Shaping a helical minibinder for a Spo0A homolog

A lone histidine, set in a loop, was the only aromatic residue in a site otherwise made largely of aliphatic and charged side chains. The site belonged to the Stage 0 sporulation protein A homolog from Lachnospiraceae, possibly represented here by only part of the protein. All structures and binding effects described here were inferred by computation, not observed.

The target sequence: MEQYRILIVDDHPIVREGLKLIFETEKSIIIEDEASNGAEALALVLAETNKFDLILLDISMPVMDGITFLEQLKDRGISINTMVLTTSDDADDIQAALQAGAKSVLLKDAARKEMIQTVLRTAKGESVLQPELQHILQAKRKLQQDSLLTPKELSVLGRIVKGSASKEIALDMGISERTVKAHLSSIYQKLDVGSRAEAVACAIVRKLVTY

The starting binder, a helical design of 94 residues: DLRREARTTFFMALFLFYIFLDLLRERLEENPDDPEKIEELLKAKETLQKLWRNLKKAYKNAQENDDPETAEEFLKDAKEFVEELKKIRKILKR

Modelled complex:
């Protein structure tokens, strides 16, 4: 039977002790080491990059948080299966973890058997996301669609950055000047600005358009 | 901060409580004809439930008072909770 060597990364001693008690019942899991923050975890990984088969990672830690730790691994080309175990059901946190390279995400309120199975599946290279978290991410995507600039809004924004007047934009895009002004109003609301000048500044600073 | 640490600690303690309660229930079902073992397991279950009630109360107090002292007291109680779980684990292993 294959055994998986795990690094537990969490800034709370009771969490680390509890996880060790949970995994004691599973013969295919070895707790190889533990760390209290991302910097300690990174140091352990850099000392011996093939020591761990899976990193069990909390994302909300002092010194170096779990997202930053994941990004450091990615930047260094280190490929170790990582499972995030978190108390946060915030879609932003979950999405950031996945975008930074986490293979799986599980909430800390999961049942013992589910946690063990997620660890084993993740160590084998599977990506696991419980249905509750999938629903949360779907709801976020719908909400974000309402606040993202549309392709037409990006086109309008790019043209005002280059100094085009609303009438010029209307002619160039084949739409009414009223429609251009509606796009500008939507842009101002989505960027949380109150003027064309502020929108131009925001677009340049945040690199929303090419200028 | 201490408020975030208390919240994380509480959820892990909740998780451990249900795991150990589940393990004790399993062991009680496996030993139906051993009165001394049944009594030991029932006492462990009662102890676990009492520890959990006290820890829940400490957490609620820490949330309501919103000061570092009550959060630190809860975190201390949570450490004691885990130490008592280690004793219950030994009972489960016999």
């Amino acid at each position: 039977m294959e055994q998986y060597r795990i690094l537990i990364v969490d800034d709370h001693p009771i969490v680390r002790e509890g996880l060790k008690l949970i995994f004691e019942t599973e013969k295919s899991i070895i707790i190889e080491d533990e760390a209290s923050n991302g910097a300690e975890a990174l140091a352990l990984v850099l000392a011996e990059t093939n020591k761990f088969d899976l990193i069990l990672l909390d994302i909300s830690m002092p010194v170096m948080d779990g997202i930053t730790f994941l990004e450091q691994l990615k930047d260094r080309g280190i490929s170790i299966n990582t499972m995030v175990l978190t108390t946060s059901d915030d879609a932003d946190d979950i999405q950031a973890a996945l975008q930074a390279g986490a293979k799986s995400v599980l909430l800390k309120d999961a049942a013992r058997k589910e946690m063990i199975q997620t660890v084993l599946r993740t160590a084998k290279g599977e990506s696991v996301l419980q249905p509750e978290l999938q629903h949360i991410l779907q709801a976020k995507r719908k909400l974000q669609q309402d606040s993202l600039l549309t392709p037409k809004e990006l086109s309008v924004l790019g043209r005002i950055v280059k100094g085009s007047a609303s009438k010029e934009i209307a002619l160039d895009m084949g739409i009414s000047e009223r429609t251009v002004k509606a796009h500008l109003s939507s842009i101002y609301q989505k960027l949380d600005v109150g003027s064309r000048a502020e929108a131009v500044a925001c677009a340049i600073v945040r690199k929303l358009v090419t200028y | 901060d201490l408020r975030r640490e208390a919240r994380t600690t509480f959820f892990m303690a909740l998780f451990l409580f249900y795991i150990f309660l589940d393990l004790l229930r399993e062991r009680l079902e496996e030993n139906p004809d051993d009165p001394e073992k049944i009594e030991e397991l029932l006492k462990a279950k009662e102890t676990l439930q009492k520890l959990w009630r006290n820890l829940k109360k400490a957490y609620k107090n820490a949330q309501e008072n919103d000061d570092p002292e009550t959060a630190e007291e809860f975190l201390k109680d949570a450490k004691e909770f885990v130490e008592e779980l280690k004793k219950i684990r030994k009972i489960l292993k016999r």

Each candidate was made by editing the parent, the best design up to that point, and was compared with it. The starting design could not be placed on the target with confidence, so its residues had no reliable contacts.

The first candidate carried T8I, exchanging a small polar side chain in binder helix 1 for a hydrophobic one. Predicted binding held steady. I8 found no consistent partner on the target, which probably left its added hydrophobic surface unused, and the parent was kept.

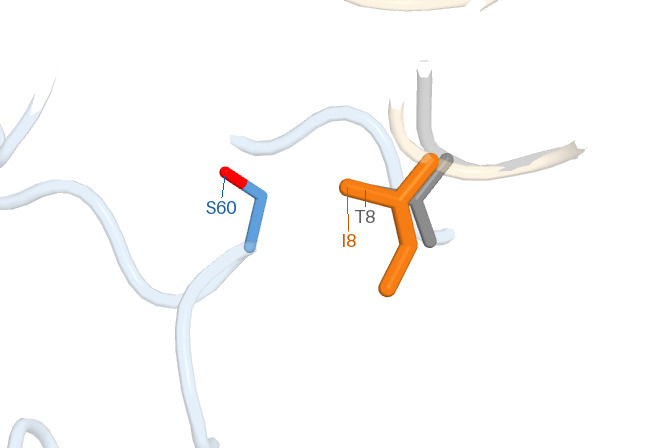
T8I near target S60, with the old binder laid onto the new pose, the old side chain gray, the new one orange and target residues blue. These views use one predicted model apiece and draw its polar contacts as dashes; the text goes by what most predictions agree on, which may be fewer bonds.

K93H replaced a lysine near the end of binder helix 3 with a shorter, mostly neutral ring. The model showed essentially no change from the parent. The pose remained uncertain, and the edit was set aside.

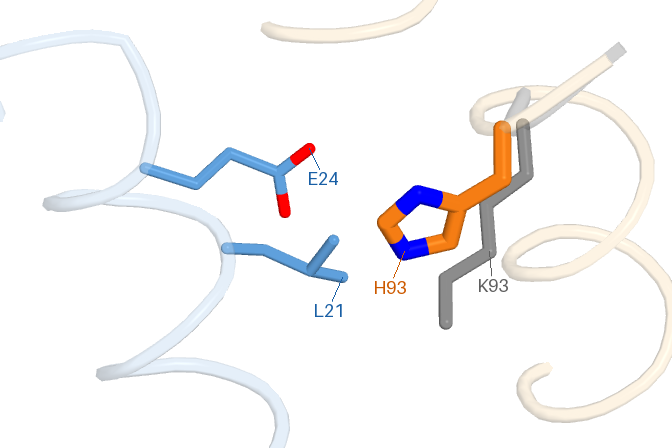
K93H with target L21 and E24, the old binder laid onto the new pose.

I19D put a carboxylate in place of a hydrocarbon side chain in binder helix 1. This candidate was predicted to associate less readily than the parent. Neither had a dependable pose, so no particular contact could be blamed. Aspartate is costly to bury and a poor helix former, and either property may have counted against it.

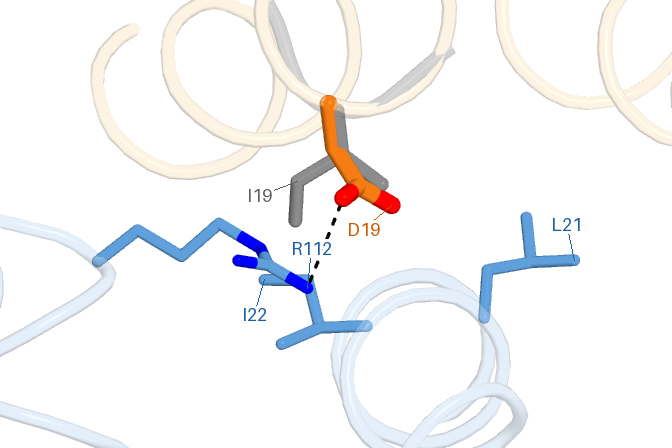
I19D with target L21, I22 and R112, the old binder laid onto the new pose.

E83Q removed a negative charge from binder helix 3 while preserving the side chain's size. Modelled binding stayed put. Q83 made no lasting contact with the target, and the edit was not kept.

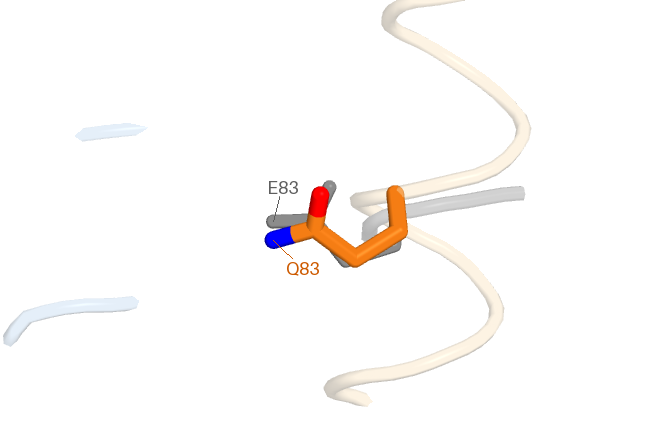
E83Q, with no target residue close enough to be drawn.

E26K reversed a charge in binder helix 1. Binding dropped, according to the model, and the parent stood. The pose was still unresolved, so an unfavorable meeting with a positive group on the target was only a possibility.

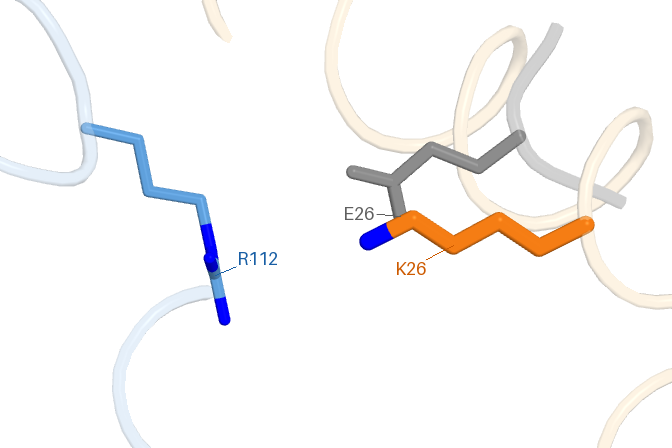
E26K with target R112.

R4I and F15P came together in binder helix 1, removing a positive charge and an aromatic ring. The computed result was about level with the parent, and neither edit was kept. Proline usually disturbs a helix, but with no trustworthy pose before or after, the tie said little about what either position tolerated.

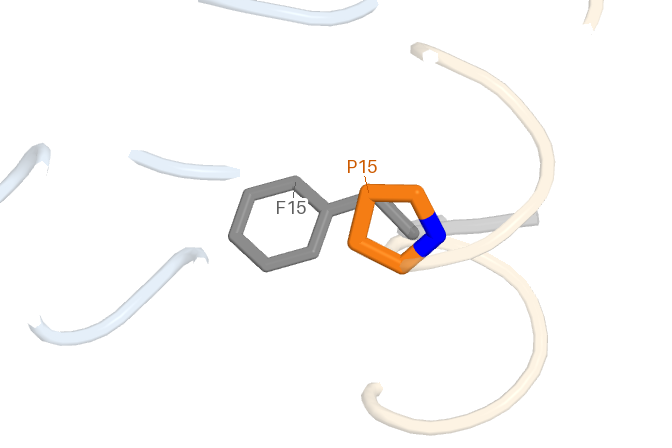
F15P, with the old binder laid onto the new pose and no target residue close enough to be drawn.

F15W enlarged the same aromatic side chain, which had no assignable contacts as phenylalanine. The candidate was predicted to associate far more readily and became the parent. The binder now had a defined pose, with W15 lying against target L19, L85, K108, D109 and M115 and hydrogen bonding to the backbone of target A110. Tryptophan offers both a broad nonpolar face and a ring NH, a donor that phenylalanine lacks. That combination probably suited a hydrophobic pocket bordered by loop backbone and fixed the binder's orientation.

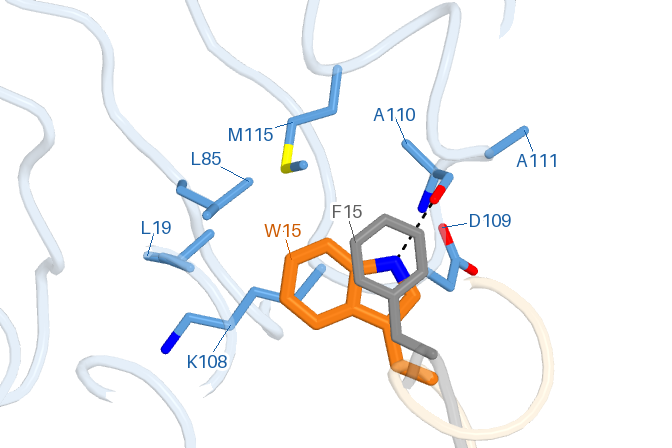
F15W among target L19, L85, K108, D109, A110, A111 and M115.

L16V shortened the next residue in binder helix 1, which had rested on target I14 and G18. Predicted binding went up, and the edit was carried forward. V16 kept the same partners, but the pose shifted. Binder M12, W15 and L23 gained target H12, V15 and L21, respectively, while binder T9, W15 and I19 lost target I14, L19 and R112. Glycine leaves a flat spot on a helix, and the shorter valine may have let the binder settle more comfortably over it.

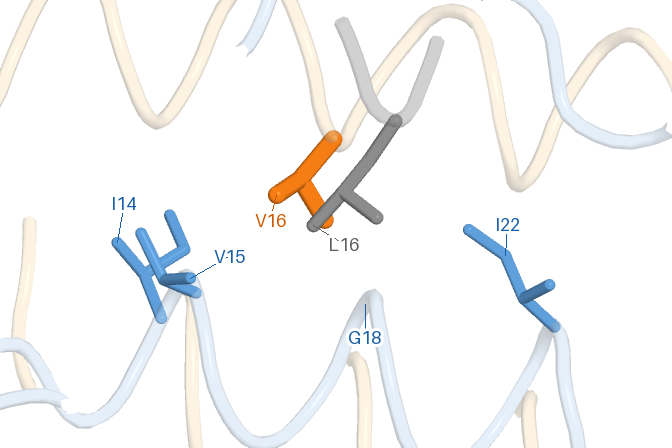
L16V with target I14, V15, G18 and I22.

A13V added bulk to a residue in binder helix 1 that had only grazed target I14. Modelled binding fell steeply, and the edit was discarded. V13 did pack against target I14, while binder R89 lost its contact with target K20. The branched side chain may have crowded a tight space and displaced the neighboring helix. An added hydrophobic contact was no guarantee of a better fit.

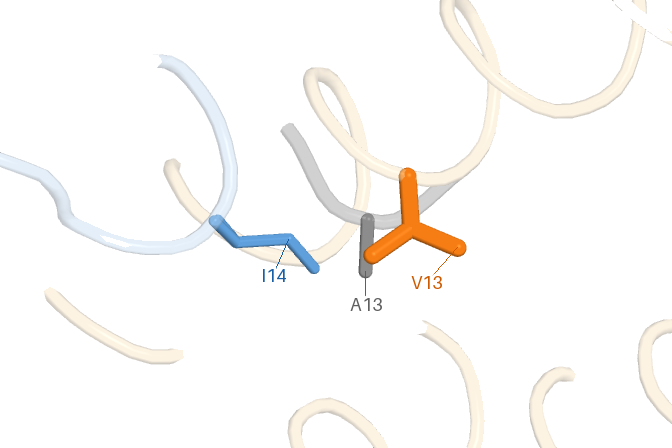
A13V beside target I14.

L23V and F81L each reduced a hydrophobic side chain. L23, in binder helix 1, had touched target L21 and T25, and F81, in helix 3, had touched target I14. The pair brought a large predicted improvement and defined the new parent. V23 kept target L21 and exchanged T25 for R112, L81 stayed on target I14, and binder W15 lost target V15. Smaller side chains may have allowed a snugger fit, but the contacts did not clearly explain the gain, and neither edit was tested alone.

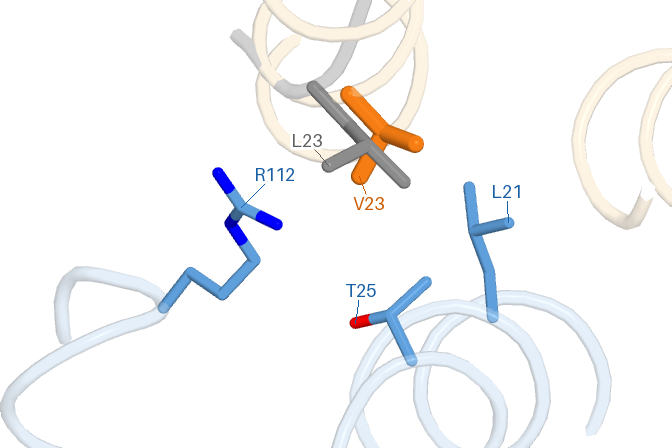
L23V with target L21, T25 and R112.

V82Y introduced a large ring in binder helix 3, where valine had sat against target P13 and I14. The candidate was expected to associate less readily than the parent and was dropped. Y82 retained target P13 but reached E17 instead of I14. It seemed too long for the niche, trading compact hydrophobic packing for contact with a charged residue.

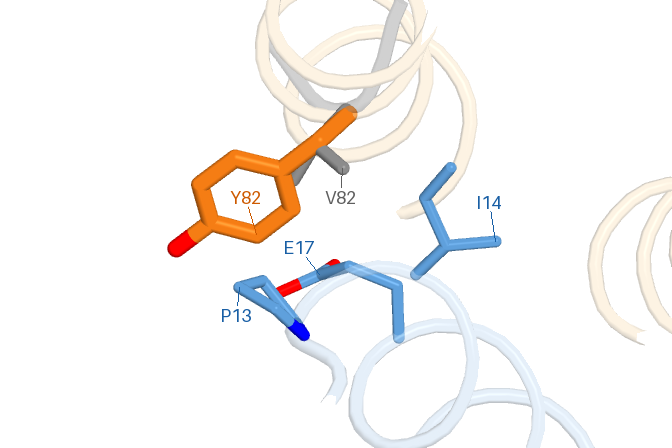
V82Y with target P13, I14 and E17.

T9Q was then combined with V82Y. In the parent, T9 of helix 1 brushed target H12, and V82 lay on target P13 and I14. Computed binding went down, and the parent remained. Q9 still only skimmed the histidine, and Y82 again met target P13 and E17. Since the tyrosine had been unfavorable alone, it was the likelier cause, and the glutamine did not rescue it.

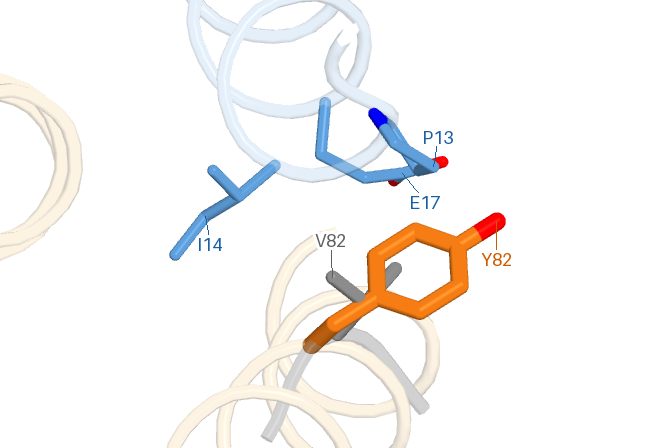
V82Y, in the candidate also carrying T9Q, with target P13, I14 and E17.

V16L restored the original leucine where the parent's valine contacted target I14 and G18. Predicted binding dropped sharply, so valine stayed. L16 had the same partners, but its neighbors rearranged. Binder W15 left target L85, met L19 and I22, and gained a hydrogen bond to the backbone of K108. Binder M12 lost target T87, and binder L85 lost target I14. The longer side chain apparently changed how the whole binder sat, and valine had now been favored over leucine in both backgrounds.

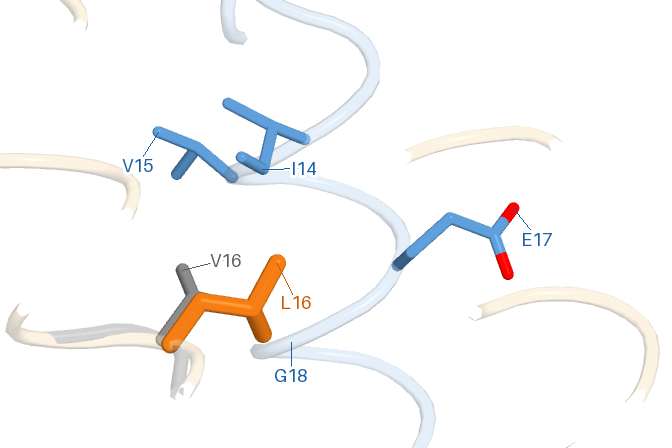
V16L with target I14, V15, E17 and G18.

L85V and R89A trimmed binder helix 3. Binder L85 had packed against target I14. Binder R89 had formed salt bridges with target E17 and E24 and lain along K20, L21 and E24, despite sharing the lysine's charge. The model showed a regression from the parent, and both edits were dropped. V85 touched target E17 instead of I14, A89 scarcely reached target L21, and binder R94 picked up target T25. Lost salt bridges and lost hydrophobic packing were both plausible causes, and their shares could not be separated.

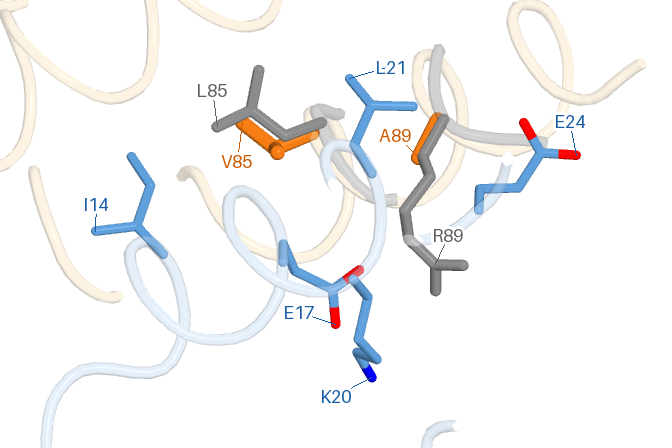
R89A and L85V with target I14, E17, K20, L21 and E24.

K93G removed a binder side chain that had packed against target E24 and formed a salt bridge with it. The candidate was predicted to associate about as readily as the parent, which was retained. G93 barely reached the glutamate. A salt bridge at the end of a helix, probably exposed to water, appeared to contribute little.

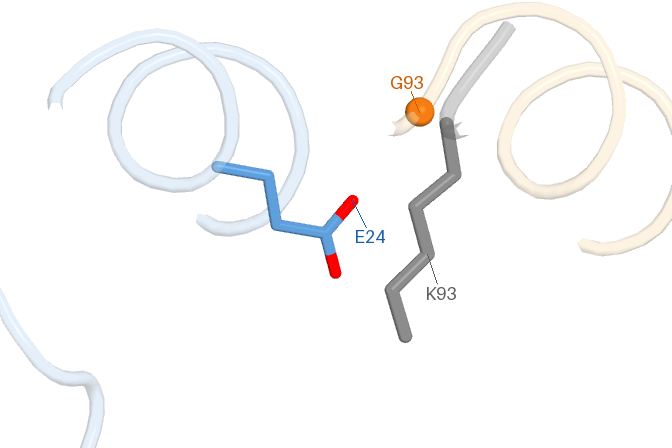
K93G beside target E24.

The best design overall carried F15W, L16V, L23V and F81L. It was predicted to bind far better than the starting design, with a confidently modelled interface.

Its sequence: DLRREARTTFFMALWVFYIFLDVLRERLEENPDDPEKIEELLKAKETLQKLWRNLKKAYKNAQENDDPETAEEFLKDAKELVEELKKIRKILKR

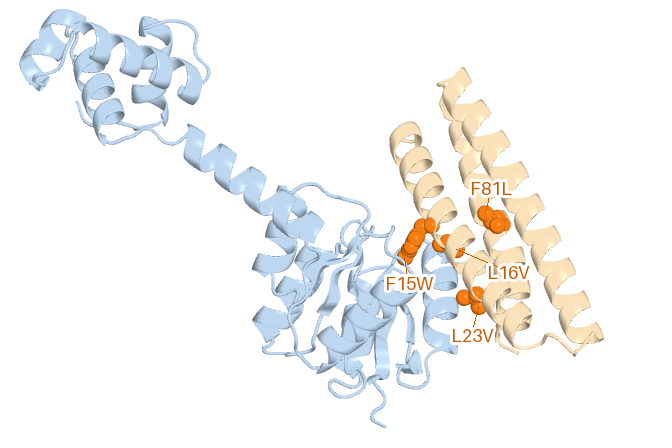
The whole final complex, with the target pale blue, the binder pale orange and the side chains that differ from the start shown as orange spheres.

For this target, the predictions favored tryptophan at binder position 15, packed among target L85, K108, D109 and M115 and hydrogen bonded to the backbone of A110. Around it they favored compact side chains: alanine at 13, valine at 16 over target I14 and G18, valine at 82 against target P13 and I14, and the pairing of V23 with L81. Binder L85 also covered target I14. Although never tested by an edit, binder M12 lay against target H12, V15, T87 and K108, and binder F20 and L92 against target L21. Binder I19 covered target I22, consistent with the poor showing of aspartate there.

Complementary charges bordered this hydrophobic core. Binder D22 and E26 paired with target R112, which in hindsight fitted the outcome of E26K. Binder R89 bridged target E17 and E24, while binder K93 appeared dispensable. The predictions argued against extra bulk at binder positions 13, 16 and 82, a negative charge at 19, a positive charge at 26, and shortening 85 and 89 together.